Scientist: The target is a sulfurtransferase from Gammaproteobacteria, and the site is a mostly helical patch of its surface. The binder is a nanobody, numbered sequentially along its chain.

Target sequence: MDVEFNPAGFLKNPDDWNEDVMRYIAEREGIELTDEIIDYVKSARAYYQENAVVPPLREFSKMHGGDRKGTHLNKLFHGGPMKKIAMLGGLPQPTGCV

Starting nanobody: QVQLQESGGGLVQAGGSLRLSCAASGNIERLYLLGWYRQAPGKEREFVAAIGWLGTARYADSVKGRFTISRDNAKNTVYLQMNSLKPEDTAVYYCASLLQGYWGQGTQVTVSS

Predicted complex (target, then binder):
Amino acid sequence: MDVEFNPAGFLKNPDDWNEDVMRYIAEREGIELTDEIIDYVKSARAYYQENAVVPPLREFSKMHGGDRKGTHLNKLFHGGPMKKIAMLGGLPQPTGCV
Amino acid sequence: QVQLQESGGGLVQAGGSLRLSCAASGNIERLYLLGWYRQAPGKEREFVAAIGWLGTARYADSVKGRFTISRDNAKNTVYLQMNSLKPEDTAVYYCASLLQGYWGQGTQVTVSS
């Protein structure tokens, strides 16, 4: 892979993101890329393009029909859903509760 | 800007079926998350279903197993197939682009007993 990552595993230049980069990150992190996970990644990228921030878990979960605690997202990702979504999407590492 | 146009509402007997459509136009390239909400008289607008670009769907518990959301990205259209309709499904149904906050005008669905 000829793109650069920071020590935390996040893409350094967001313009380098593409689906091959997403697949590389998923394999590295042990995440099975399903259509559902790809849809969440694309949604988070679109949110970032509109708002210049990674969406908070509560808002992102509710936006997708889930509860405010992000129960489905936490189960799907085995914890840390917004961190993993941001990493897969070439977005900045989120701060706070993920 | 995005415009959303609902159609397919109407009067139907309990146990019946109805299919709603929502055609999107305008600057549509950012419509990754589309959904349906509904509002009955005197009640708050409530979530019904949402669908992502690749077809991942989620539903309110009250409609699971009876309603199906789908989308045709080539036509920029989202659908809501409503089966086994109940009088409590009576509402104005709104199409929404959930990430951008655009809403359609709504289409009335009335389920008679």

How do they meet?

Colleague: The structures and binding effects here are all model predictions, so experiments might show something different. The binder's CDR2 loop hydrogen-bonds to target Asp39 through Trp53, Leu54 and Thr56, while its Arg58 reaches target His64 and His72. In CDR1, Tyr32 touches target Ala46, and Leu33 lies against target Met63 and His64. CDR3 contributes Leu99 and Gln100, and the framework adds Phe47.

Scientist: How should the first trial, L99K, rank against the starting design?

Colleague: Far below it in predicted binding. Binder Leu99 rests against target Ser43 and Met63, and with lysine there the nanobody cannot be placed reliably. A charge may be costly beside the nonpolar methionine.

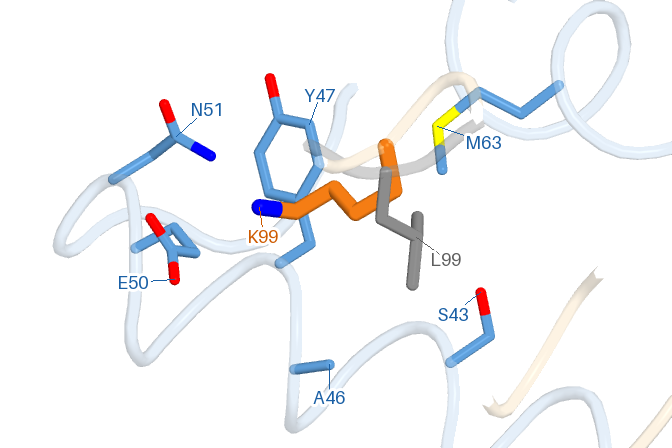
L99K near target Ser43 and Met63, with the old side chain gray, the new one orange and target residues blue. Only one of the repeated predictions is pictured each time, with dashes for its possible hydrogen bonds; a bond that most other predictions lack is treated as absent in the text.

Scientist: After L33G+L98M, how well does the nanobody bind?

Colleague: Less well, the predictions say. Glycine gives up Leu33's hold on target Met63 and His64, while Met98 in CDR3 settles against Met63, which Leu98 only grazed. New contacts elsewhere, including a hydrogen bond from binder Tyr37 to the Met63 backbone, apparently don't compensate. Neither mutation can be blamed alone.

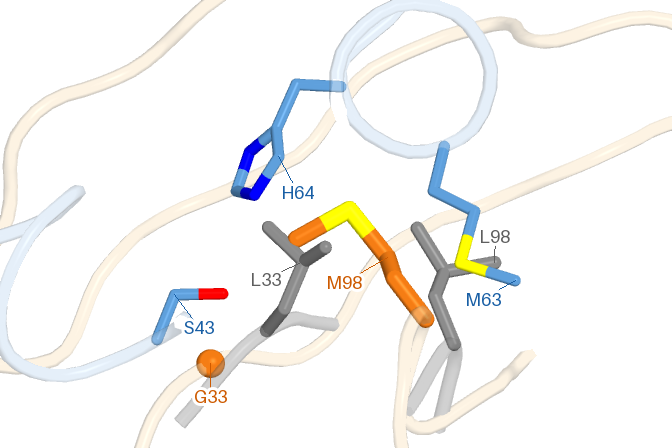
L33G+L98M beside target Ser43, Met63 and His64.

Scientist: Does L54E make the association less stable?

Colleague: Yes, it is predicted to be far less stable. Binder Leu54 lies across target Asp35, Ile38 and Asp39. The variant has no dependable bound structure, but glutamate would plausibly be repelled by both aspartates and be a poor partner for isoleucine.

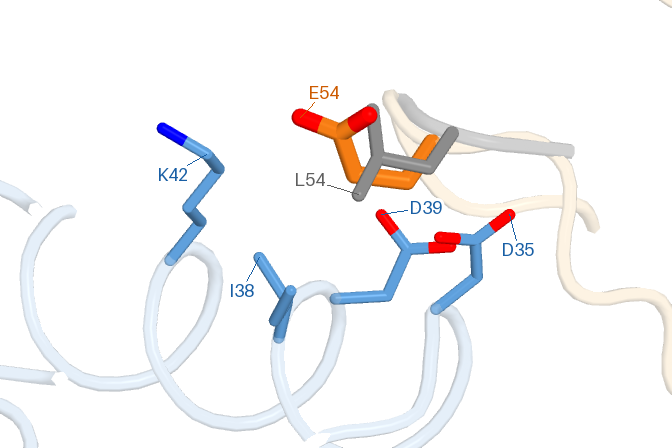
L54E laid onto the earlier design's pose, near target Asp35, Ile38 and Asp39.

Scientist: Where does G52L rank against the starting design?

Colleague: Far above it in predicted binding, so it becomes the current lead. Gly52 in CDR2 hardly reaches target Asp39, whereas leucine contacts Asp39, Tyr40 and His64, probably filling space that glycine leaves empty. Binder Tyr32 also shifts from target Ala46 toward Ser43 and Asp39, hydrogen-bonding to the latter, while binder Arg58 lets go of His64.

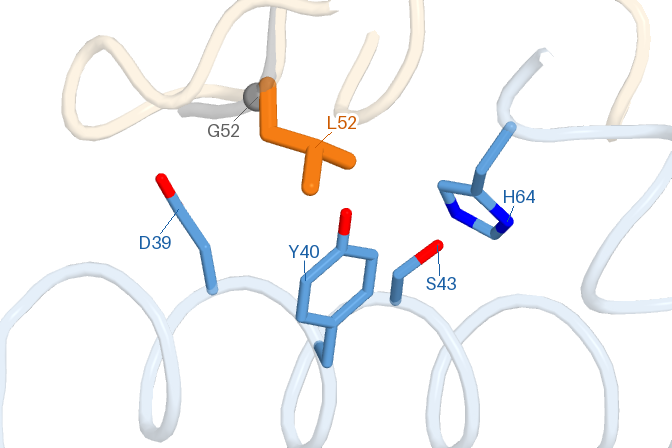
G52L among target Asp39, Tyr40, Ser43 and His64.

Scientist: How well does that lead bind after Y32K?

Colleague: About as well as before, by prediction, and Tyr32 stays. The tyrosine hydrogen-bonds to target Asp39 and leans on Lys42 and Ser43; lysine touches target Ala46 instead. Binder Thr56 also loses target Tyr40. The contacts don't explain why these losses cost so little.

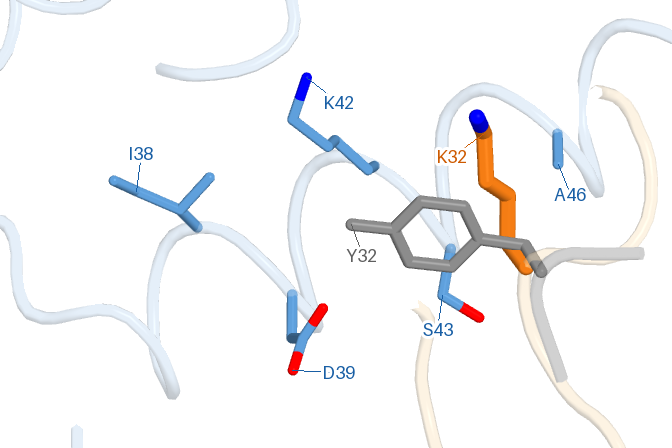
Y32K near target Asp39, Lys42, Ser43 and Ala46.

Scientist: Does L54H destabilize the complex?

Colleague: Yes, the computed complex is much less stable. Histidine keeps the backbone hydrogen bond to target Asp39 and adds another, but loses target Ile38. Binder Tyr32 and Gly55 also lose their bonds to Asp39. The new polar contact seems a poor trade for leucine's fit and the surrounding network.

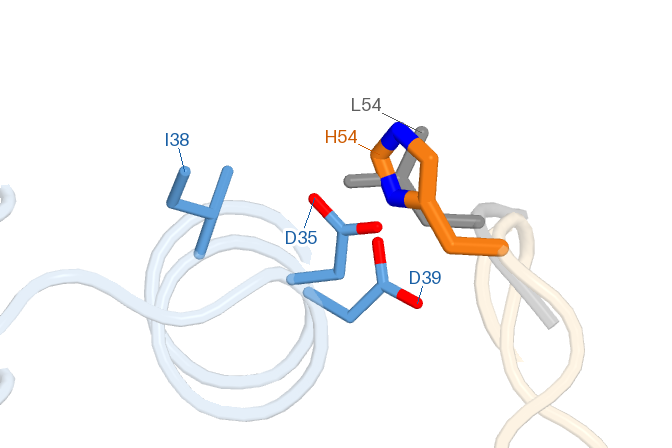
L54H beside target Asp35, Ile38 and Asp39.

Scientist: How should L98F rank against the current lead?

Colleague: Below it in modelled binding. In this lead, binder Leu98 sits against target Met63, but phenylalanine only brushes it. Binder Arg58 regains target His64 without rescuing the variant. The rigid ring probably fits less well, despite being hydrophobic too.

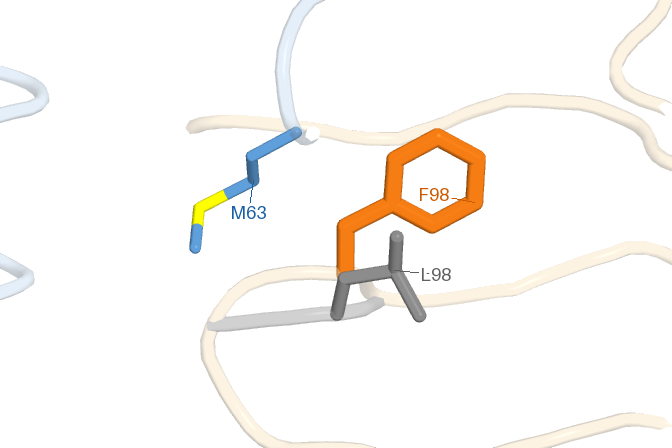
L98F next to target Met63.

Scientist: What happens to binding after L52H+L98F?

Colleague: It is expected to be far weaker, and no convincing bound arrangement emerges. The original leucines cover target Asp39, Tyr40, His64 and Met63. Since L98F alone does less harm, the polar ring at binder position 52 probably adds to the damage.

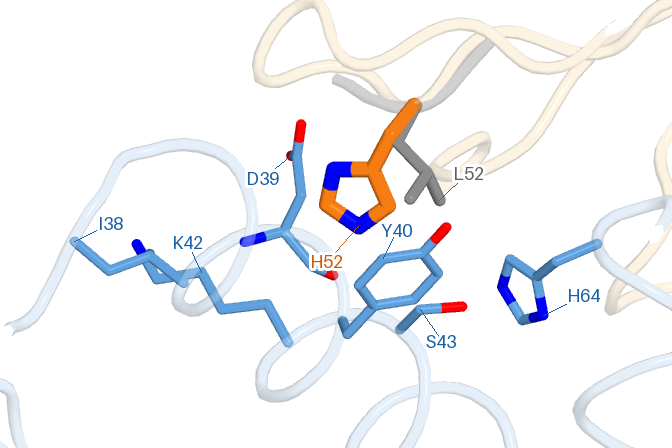
L52H laid onto the earlier design's pose, near target Asp39, Tyr40 and His64.

Scientist: Is the association less stable with L33N?

Colleague: Yes, predicted stability falls. Asparagine hydrogen-bonds to target His64 but gives up leucine's packing against Met63 and His64, and binder Thr56 loses target Tyr40. This suggests that nonpolar contact is worth more here than the new bond.

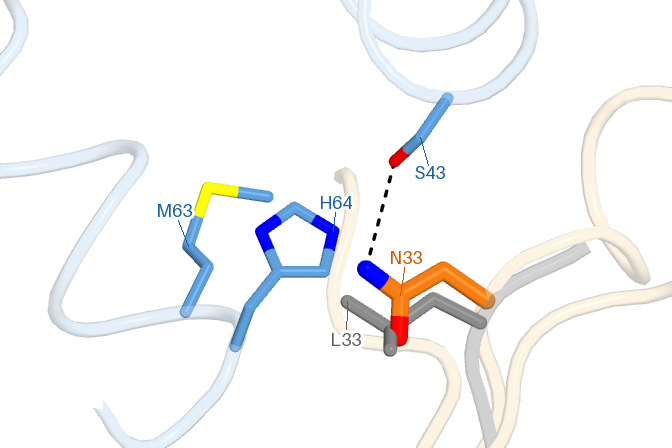
L33N beside target Ser43, Met63 and His64.

Scientist: Where does L54F stand relative to the current lead?

Colleague: Far below it in computed binding. Phenylalanine retains target Ile38 and Asp39, including the backbone bond, but loses Asp35, and binder Gly55 no longer bonds to Asp39. The bulky ring may disturb how the loop sits, so hydrophobicity alone seems insufficient.

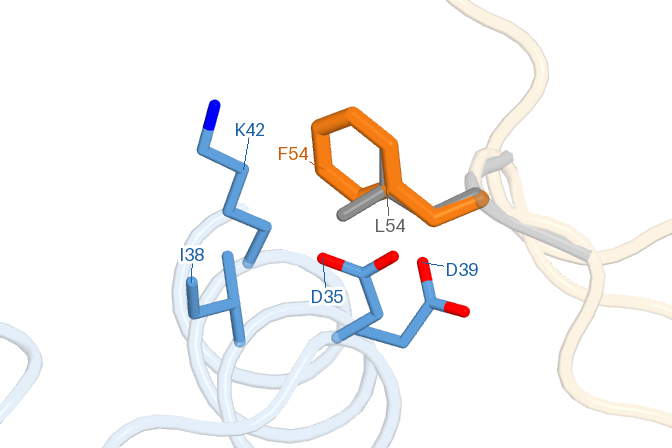
L54F near target Asp35, Ile38, Asp39 and Lys42.

Scientist: And how well does the nanobody bind after L54K?

Colleague: Much less well, according to the predictions. Lysine keeps leucine's contacts and adds a salt bridge to target Asp35, but binder Tyr32 loses its hydrogen bond to target Asp39 and its contact with Ser43. An exposed salt bridge often earns little, because water already satisfies both charges, and leucine's shape may matter more.

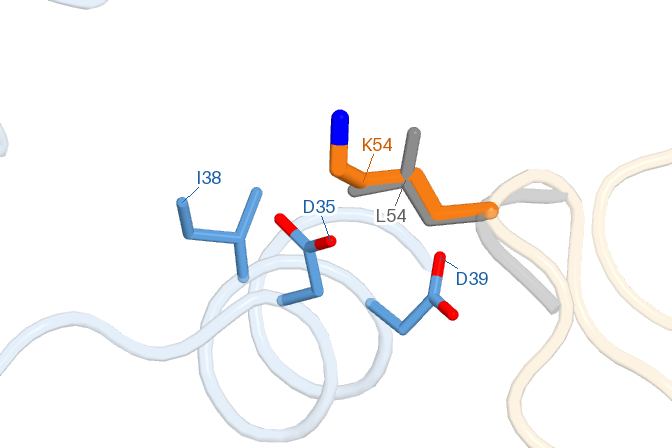
L54K beside target Asp35, Ile38 and Asp39.

Scientist: Does T56Y weaken the association?

Colleague: Yes, the predicted loss is large. Binder Thr56 nestles against target Glu36, Asp39 and Tyr40, bonding to Asp39 through both backbone and side chain. With tyrosine, the nanobody's placement becomes uncertain. Its hydroxyl sits much farther from the backbone and probably cannot stand in for threonine's.

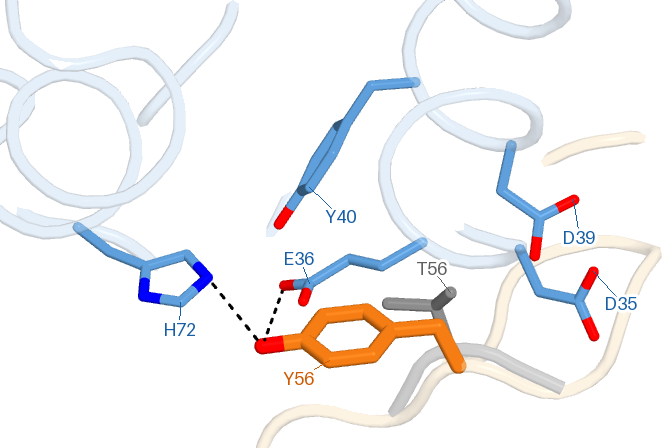
T56Y near target Glu36, Asp39 and Tyr40.

Scientist: How should L33V+L98I rank against the current lead?

Colleague: Above it in predicted binding, and both mutations are carried forward with G52L. Binder Val33 keeps target His64 but releases Met63, which binder Ile98 still touches. Binder Arg58 gains His64, and binder Leu99 gains target Ala46. The beta-branched side chains may seat the loops better, though this trial cannot divide the credit.

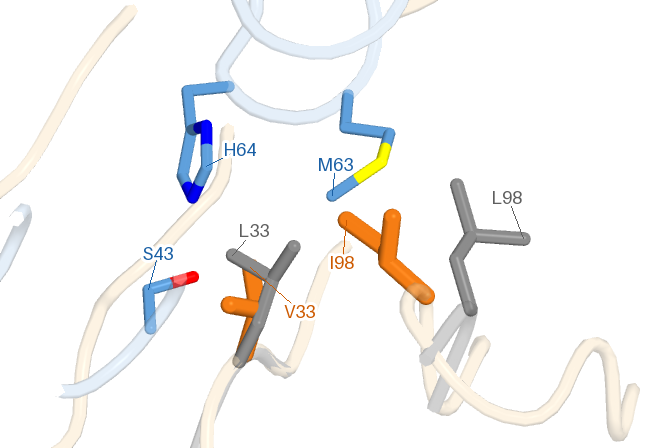
L33V+L98I beside target Ser43, Met63 and His64.

Scientist: After L99I, how well does this design bind?

Colleague: It is expected to bind better and becomes the current lead. Isoleucine keeps leucine's contacts with target Ala46 and Met63 and extends to target Tyr47 and Glu50. That broader coverage seems to outweigh the loss of binder Trp53's backbone bond to target Asp39. The two side chains are isomers, which points to shape.

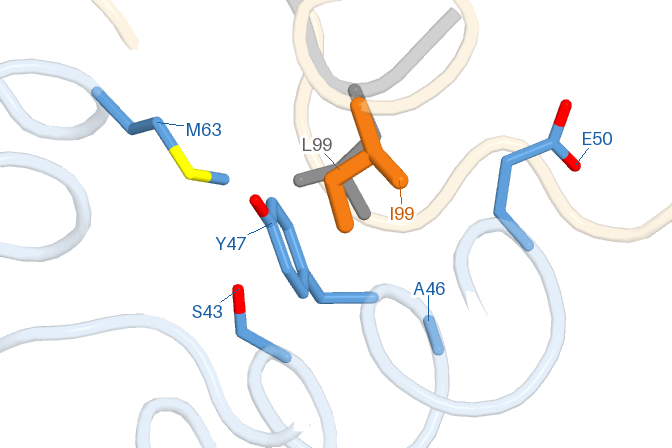
L99I among target Ala46, Tyr47, Glu50 and Met63.

Scientist: Does L52E make the complex less stable?

Colleague: Yes, far less stable in the predictions, with no trustworthy binding geometry. Binder Leu52 sits against target Asp39, Tyr40 and His64. Glutamate would presumably bury a negative charge beside the very aspartate that CDR2 grips.

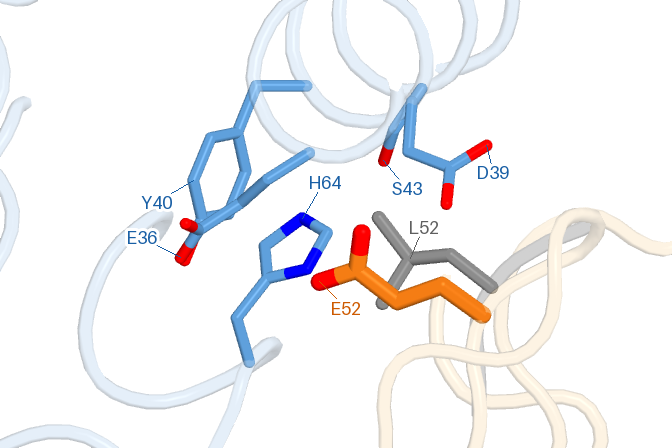
L52E laid onto the earlier design's pose, near target Asp39, Tyr40 and His64.

Scientist: Where does Y32R rank?

Colleague: Far below the current lead in modelled binding. Arginine loses tyrosine's hydrogen bond to target Asp39 and lies against target Ala46 and Lys42, bringing positive charges together. Binder Ile99 also loses target Met63. Gains elsewhere, including a salt bridge from binder Arg30 to target Glu50, don't compensate. Repulsion may contribute, but lysine is tolerated here in an earlier lead, so charge alone is an incomplete explanation.

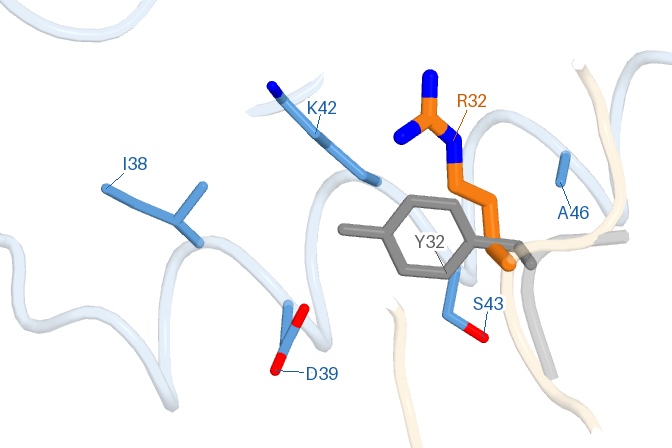
Y32R near target Asp39, Lys42, Ser43 and Ala46.

Scientist: How well does the nanobody bind after V33Y+G55M?

Colleague: Less well, by prediction, so neither mutation is kept. Binder Tyr33 retains target His64, adds Met63 and hydrogen-bonds to its backbone. Binder Met55 preserves glycine's backbone bond to target Asp39, and binder Leu54, Arg58 and Gln100 all gain contacts. These changes don't explain the decline, and either mutation could be responsible.

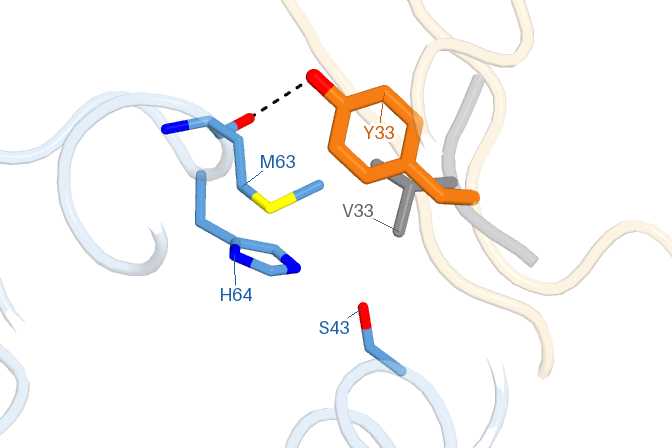
V33Y beside target Ser43, Met63 and His64.

Scientist: Which design is best overall?

Colleague: The one carrying L33V+G52L+L98I+L99I. It is predicted to bind far better than the start, with a confidently modelled interface.

Its sequence: QVQLQESGGGLVQAGGSLRLSCAASGNIERLYVLGWYRQAPGKEREFVAAILWLGTARYADSVKGRFTISRDNAKNTVYLQMNSLKPEDTAVYYCASIIQGYWGQGTQVTVSS

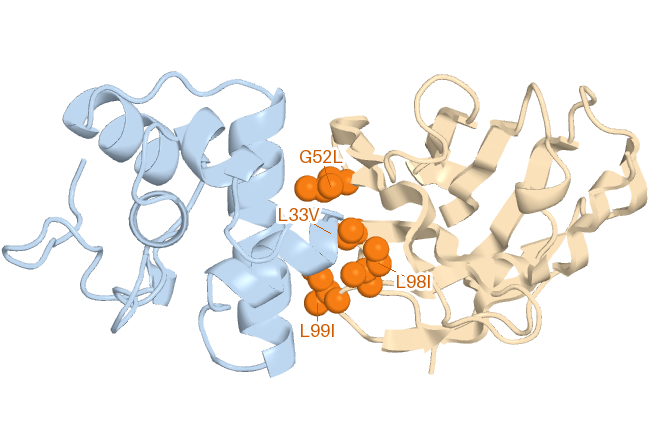
The whole final complex, with the target pale blue, the binder pale orange and side chains that differ from the start as orange spheres.

Scientist: So what does this target want from a binder?

Colleague: The predictions favor hydrogen bonds around target Asp39, supported by well-fitted aliphatic side chains. The bonds come from the backbones of binder Leu54, Gly55 and Thr56 and the side chains of Thr56 and Tyr32. Leucine suits binder position 52, spanning target Asp39, Tyr40 and His64. It also suits position 54, against target Ile38, where every replacement tried fares far worse.

Around target Met63 and His64, they favor binder Val33 and Ile98 as a pair, with binder Phe47 and Arg58 also touching His64. Isoleucine at binder position 99 extends the interface across target Ala46, Tyr47 and Glu50.

On the binder, they argue against glutamate at 52, charged or aromatic residues at 54, tyrosine at 56, arginine at 32, asparagine at 33, phenylalanine at 98 and lysine at 99. An added hydrogen bond or salt bridge is not expected to help here if it costs nonpolar fit or disturbs the network around target Asp39.